Client: The target is a DUF3168 domain-containing protein from Dyadobacter, possibly just one domain of it, and the binder is an 84-residue minibinder.

Target sequence: MKTALDQDTEIFKLLSVPGITSMISGAIYKEGRPSDSELEDLVINTITTGDGTRQFGVSNVNIYVKDISALIGGKQQFLANTARLITLTNLVKPLLEETDGDDFALWIESTRIVKEPEINQHFINIRIEFQFIN

Starting design: SSASLQEVLEAIALQMLQSSEDADEFIEDLKEWLKKNGIDPELSEKLIDAAWDLIDFFDFDDASATPPEKAARRARRRRLRKAS

The predicted pose of the binder on its target:
Amino acid sequence: MKTALDQDTEIFKLLSVPGITSMISGAIYKEGRPSDSELEDLVINTITTGDGTRQFGVSNVNIYVKDISALIGGKQQFLANTARLITLTNLVKPLLEETDGDDFALWIESTRIVKEPEINQHFINIRIEFQFIN
Amino acid sequence: SSASLQEVLEAIALQMLQSSEDADEFIEDLKEWLKKNGIDPELSEKLIDAAWDLIDFFDFDDASATPPEKAARRARRRRLRKAS
């Protein structure tokens, strides 16, 4: 039997490798990161678990990167660090695409970018679907 | 220190993609914007290549499209990239 906590834990195991942990300035978190973090963090959270004879669910991996600052028309602007977001995402996606566990399959449903203007950051939202086989 | 010109232009291209409904329109609008603003031709080519990579990276397809429809759209985009 798998739960929402098991979904986060499985993703955490997949991502907790030197190819990720040595390449980000922050850490990998389940459910939330420190509210004042300005570091490159990965945040795993579960959105839903399904009902029925098979358990399935949806989780997110959010990849945070601090905005770049530029002076445009004499005004300071905070813009996505596009190259960094893409670089980190390209490190993460293969780890999620190359795995089947003994009793689950997962796949990436979508990839989006989300602006967080209150903290001058952007994050890549990777939506992941799980299918557990009992 | 301040962001480089390339970093700023990459962010602007991303903002234009976020507000676009059509990948072909996005590319043509970006080309026109770069020309109007006098951006160096070599840098402009790099940015257009990056813009095509952004389209592929975010899978700029209708979410309701079937797998064959998505594949056809990717093939069409690759042909358009080659022609541009």

What is the site like?

Consultant: It combines a target helix, including Thr82, Ile86 and Thr89, with strands carrying Ile68, Ser69, Leu79 and the stretch from Glu109 to Ile113. None of these binders has been made or assayed, so every structure and outcome here is computed.

Client: Each step mutates the incumbent, the best design so far. How does the starting design fare with S4K and E10Q?

Consultant: The pair comes out behind in the prediction. In the binder's opening loop, Ser4 has no steady contact, whereas Lys4 hydrogen-bonds to the backbone of target Ser69. In helix 1, Gln10 rests against target Thr82, which Glu10 only grazes. These added contacts do not explain the setback, and neither mutation can be blamed alone.

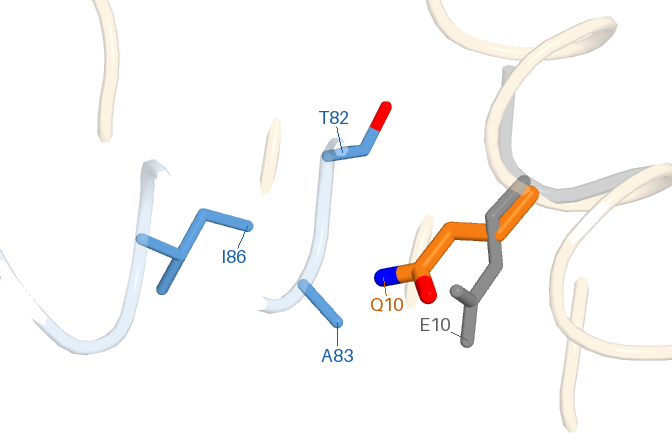
E10Q is shown near target Thr82, Ala83 and Ile86, with the old side chain gray, the new one orange and target residues blue. Here and below, any dashes link polar atoms that lie close in one sampled model; the description keeps to bonds found in a majority of the models.

Client: What about E7S with Q18Y, both in helix 1?

Consultant: That design is predicted to bind more weakly. Ser7, like Glu7, only brushes target Ile68. Tyr18 keeps the contact Gln18 has with target Ile113 and adds a hydrogen bond to its backbone. Serine's poorer helix propensity could offset that, but the effects cannot be separated.

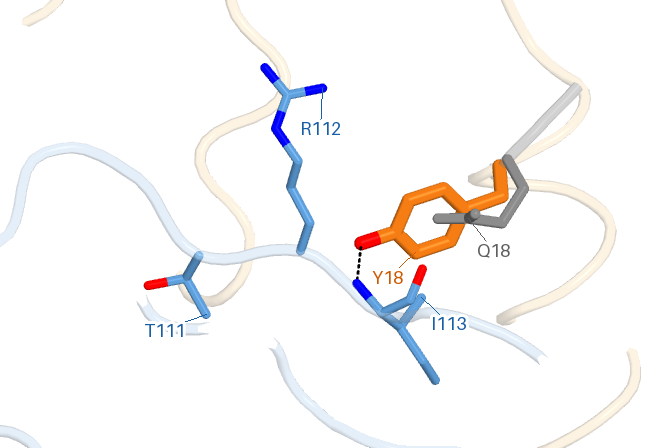
Q18Y is shown with target Thr111, Arg112 and Ile113.

Client: And E7Q with S19E, in the same helix?

Consultant: Together they come out ahead in the prediction, and both carry forward in the new incumbent. Gln7 settles against target Ile68, which Glu7 hardly reaches, while neither residue at binder position 19 has a steady contact. A neutral amide may suit a nonpolar neighbor better than a carboxylate does, though the gain belongs to the pair.

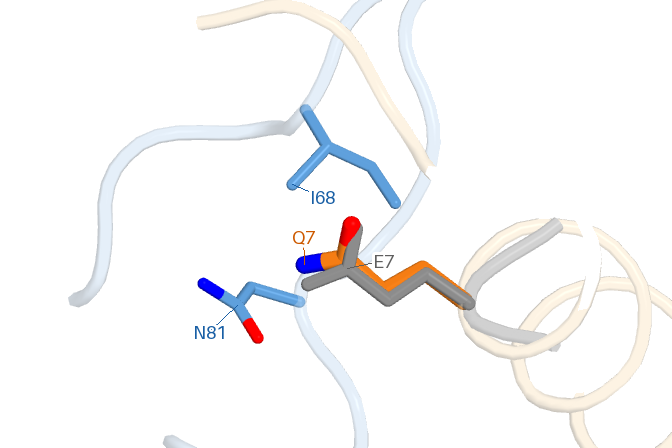
E7Q is shown with target Ile68 and Asn81.

Client: What does L14S do?

Consultant: It falls far behind in the prediction. Leu14, on helix 1, lies against target Thr82 and Ile113, and with serine the binder has no reliable placement. A small polar side chain probably cannot fill the hydrophobic space that leucine occupies.

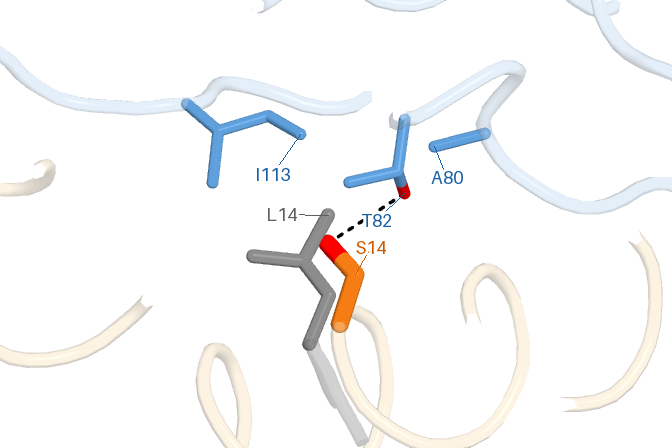
L14S is shown with target Ala80, Thr82 and Ile113.

Client: How about V8L, also in helix 1?

Consultant: Binding is predicted to be much weaker. Val8 sits against target Leu79, while Leu8 merely skims Ala70, Ile72 and Leu79. Both are hydrophobic, so shape is the likely issue, with the compact valine fitting where the longer leucine does not.

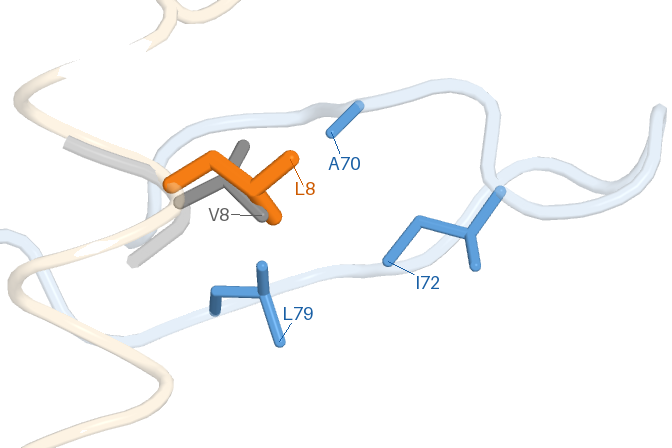
V8L is shown with target Ala70, Ile72 and Leu79.

Client: One turn along, what happens with A11R?

Consultant: The prediction puts it far behind. The methyl group of Ala11 nestles against target Leu79, and the arginine variant yields no trustworthy binding arrangement. Presumably there is too little room for a long, charged side chain where the surfaces meet so closely.

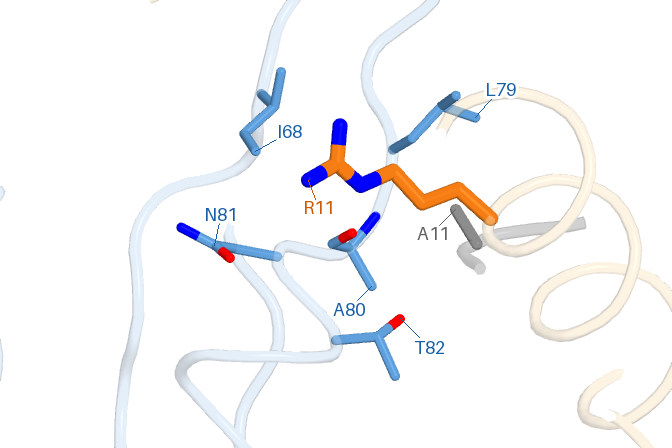
A11R is shown with target Ile68, Leu79, Ala80, Asn81 and Thr82.

Client: And A3L, in the opening loop?

Consultant: This one is predicted to bind much more weakly. Ala3 touches target Ile68, and its backbone hydrogen-bonds to that of target Ser69. Leu3 keeps only the Ile68 contact. The binder shifts, taking Val8 off target Leu79, although binder Asp59 gains contacts with target Ser110 and Thr111. The extra bulk may push this end out of position.

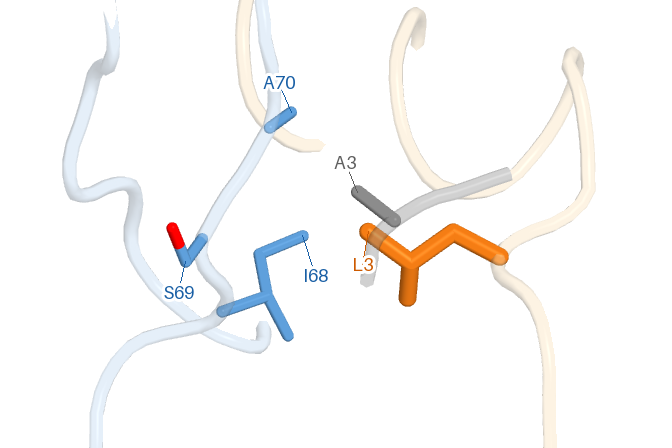
A3L is shown with target Ile68, Ser69 and Ala70.

Client: What comes of E21P, in the loop after helix 1?

Consultant: It is predicted to bind more tightly and becomes the incumbent. Neither Glu21 nor Pro21 has a steady target contact, so the effect is probably indirect, perhaps through a stiffer loop. Binder Glu10 now lies against target Thr82 and hydrogen-bonds to it through its own backbone. Binder Gln18 trades packing against target Ile113 for a hydrogen bond to its backbone. Meanwhile, binder Leu14 leaves target Thr82, and binder Phe57 leaves target Thr89.

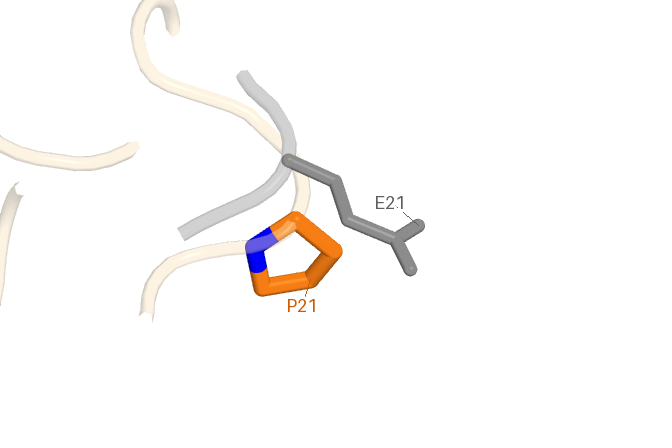
E21P is shown with no target residue close enough to draw.

Client: How does K31R in helix 2 compare?

Consultant: It comes out about level in the prediction, so the incumbent stays. Both side chains are positive, and neither engages the target steadily. A hydrogen bond appears between the backbone of binder Asp61 and target Arg112, without evident benefit.

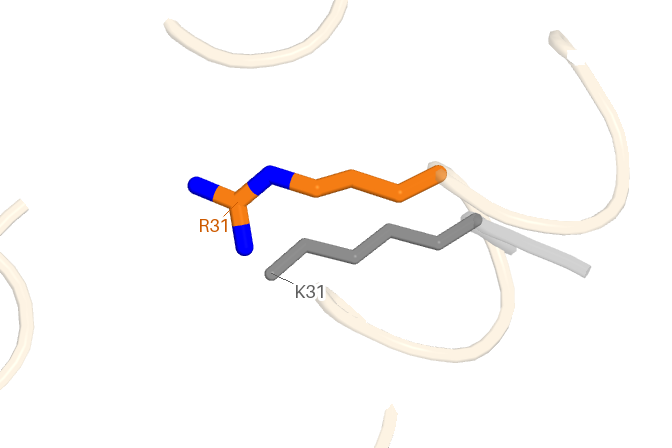
K31R is shown with no target residue within drawing range.

Client: What if S4K is made by itself?

Consultant: Predicted binding is essentially unchanged, and the mutation is not kept. Unlike Ser4, Lys4 bonds to the backbone of target Ser69 and touches Ala70, but binder Ala3 loses its hold on target Ile68 and Ser69. One attachment seems to replace another. This hints that E10Q accounts for the earlier pair's result, though the incumbent has since changed.

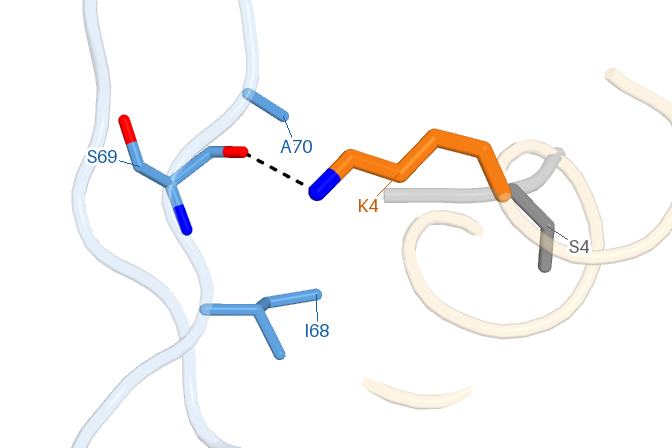
S4K is shown with target Ile68, Ser69 and Ala70.

Client: What about D53P, in helix 3?

Consultant: That comes out far behind in the prediction. Asp53 leans on target Ile86, while Pro53 makes no lasting contact. Binder Leu54 and Glu10 lose interactions with target Thr82, and binder Phe58 leaves Ile86, despite some gains elsewhere. Proline lacks the amide hydrogen needed for helical hydrogen bonding, so it probably distorts this part of the binding face.

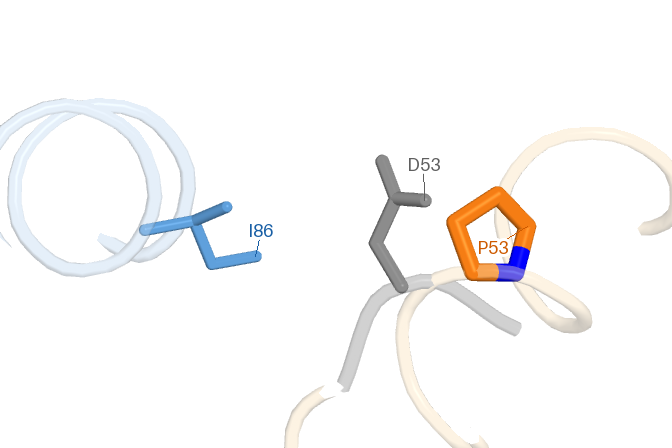
D53P is shown with target Ile86.

Client: And D59S, in the loop that follows?

Consultant: Much weaker binding is predicted. In the incumbent, Asp59 touches target Ser110 and Arg112 and forms hydrogen bonds with Arg112 and the backbone of Thr111. Ser59 holds none of these, and the binder moves, pulling Asp53 and Leu54 off the target helix. Even the backbone bonds go, which suggests that the aspartate side chain helps position the loop along the target strand.

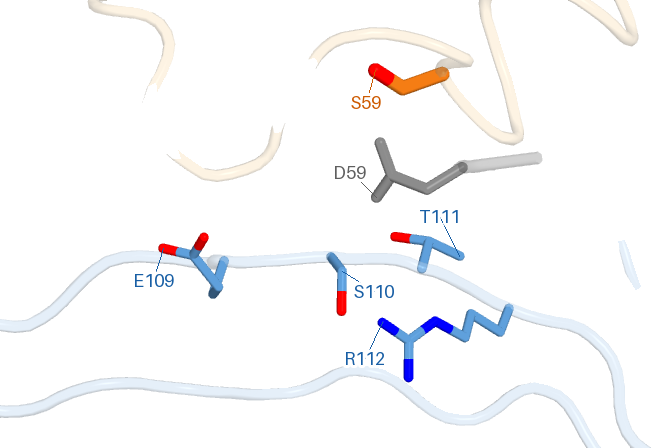
D59S is shown with target Glu109, Ser110, Thr111 and Arg112.

Client: Returning to helix 1, what does E10K give?

Consultant: It is predicted to bind far more weakly. Glu10 offers target Thr82 both packing and a backbone hydrogen bond, whereas Lys10 scarcely meets it. Binder Leu14 regains Thr82, so the helix may sit differently. Charge reversal could contribute, but the contacts show no salt bridge lost at this position.

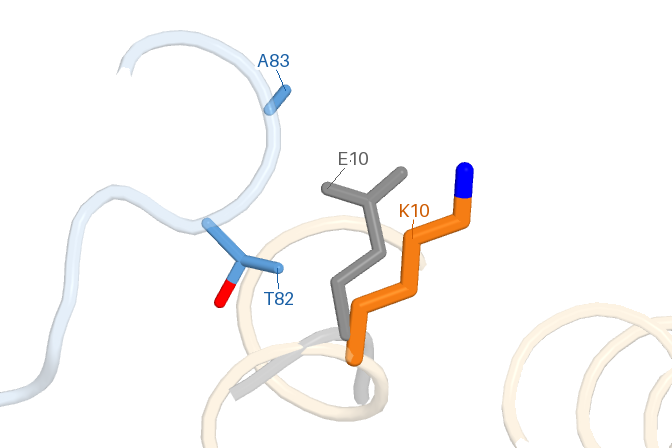
E10K is shown with target Thr82 and Ala83.

Client: What about E10D together with Q18E?

Consultant: In the prediction they land far behind. Asp10 still touches target Thr82 and Glu18 touches Ile113, but the hydrogen bond at each position is gone. Binder Asp53 and Leu54 also lose contacts with the target helix. Aspartate is shorter than glutamate, and glutamate lacks glutamine's amide donor, so either mutation could be responsible.

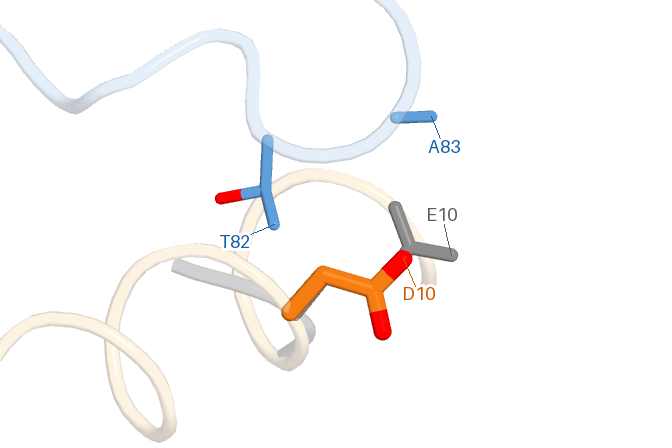
E10D is shown with target Thr82 and Ala83.

Client: How do V8A and L14F fare together?

Consultant: They trail the incumbent by a wide margin in the prediction. Val8 meets target Leu79 and Leu14 meets Ile113, but the double mutant has no dependable position on the target. Alanine may leave a gap, phenylalanine may crowd its neighbors, or both.

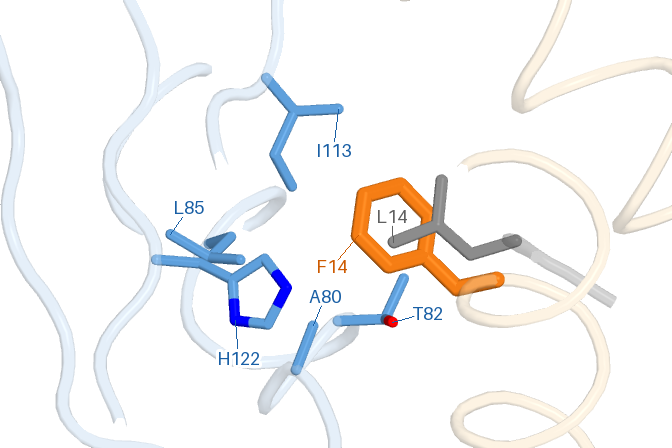
L14F is shown with target Ala80, Thr82, Leu85, Ile113 and His122.

Client: And the loop mutations S1V and F58L?

Consultant: This pair is predicted to bind much more weakly. Ser1 only grazes target Ser69, and Val1 has no steady contact. Phe58 bridges the target's helix and strands, whereas Leu58 keeps Thr111, Arg112 and Ile113 but loses Ile86, Thr89 and Ile124. The hydrogen bonds from binder Glu10 and Gln18 also disappear, as does a salt bridge from binder Lys70 to target Glu109. Losing the broad ring is the likelier cause, though it is not isolated.

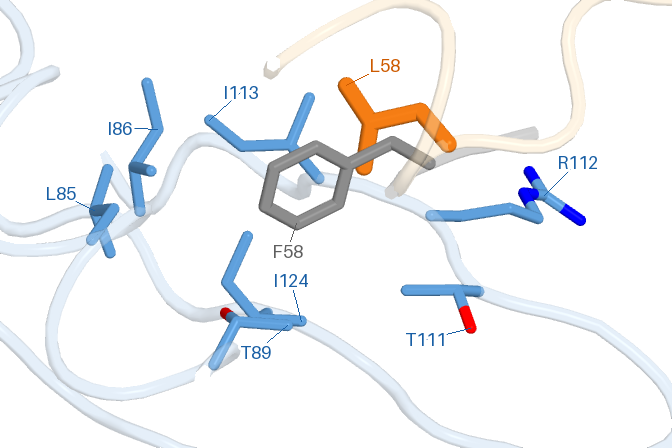
F58L is shown with target Leu85, Ile86, Thr89, Thr111, Arg112, Ile113 and Ile124.

Client: What does F57L do, at the end of helix 3?

Consultant: It comes out ahead in the prediction and takes over as the incumbent. Like Phe57, Leu57 contacts target Ile86 and Asn90 and hydrogen-bonds through its backbone to Lys93. It also reaches Thr89, while binder Phe58 gives up Ile86. The smaller, more flexible side chain may fit the target helix more snugly.

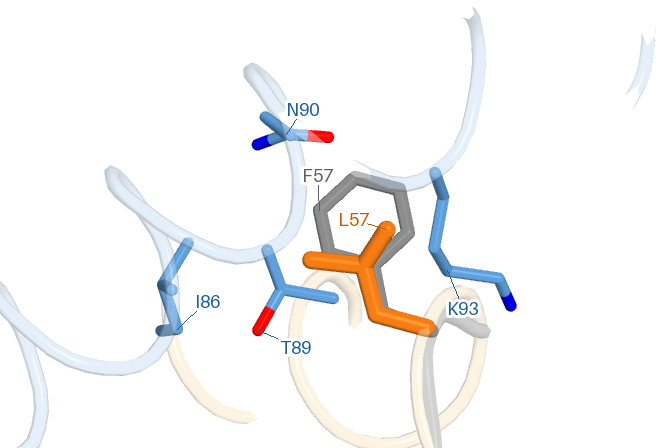
F57L is shown with target Ile86, Thr89, Asn90 and Lys93.

Client: Which design is best overall?

Consultant: The one carrying E7Q, S19E, E21P and F57L. It comes out far ahead of the start in the prediction, with a confidently modelled interface.

Final design: SSASLQQVLEAIALQMLQESPDADEFIEDLKEWLKKNGIDPELSEKLIDAAWDLIDLFDFDDASATPPEKAARRARRRRLRKAS

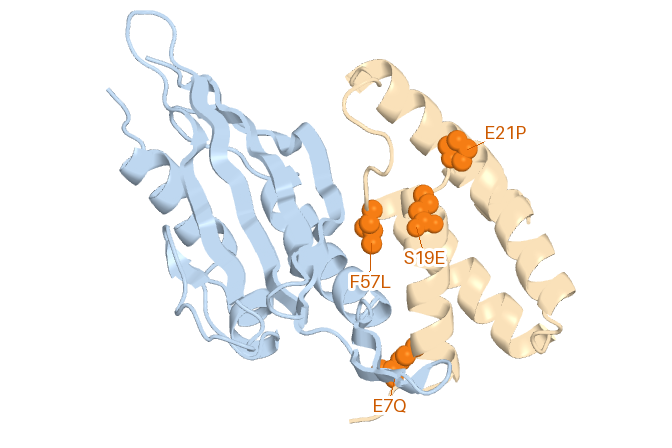
The whole final complex is shown with the target pale blue, the binder pale orange and the side chains that differ from the start as orange spheres.

Client: So what does this target want from a binder?

Consultant: The predictions favor closely fitted nonpolar side chains: a small Ala3 by target Ile68, compact Val8 and Ala11 against Leu79, and Leu14 against Ile113. Along the same binder helix, they favor Glu10 at target Thr82 and, less certainly, Gln7 at Ile68 and Gln18 bonding to the Ile113 backbone.

They also favor an unbroken helix 3 that presents Asp53, Leu54 and Leu57 to target Ile86 and its neighbors. Beyond it, binder Phe58 probably needs its ring to span the target's helix and strands, and Asp59 secures the loop at target Thr111. Away from the interface, proline suits binder position 21.

The changes to avoid are added bulk at binder positions 3, 8 and 11, a small polar residue at 14, lysine at 10, proline at 53 and serine at 59. An extra hydrogen bond alone is no assurance of tighter predicted binding.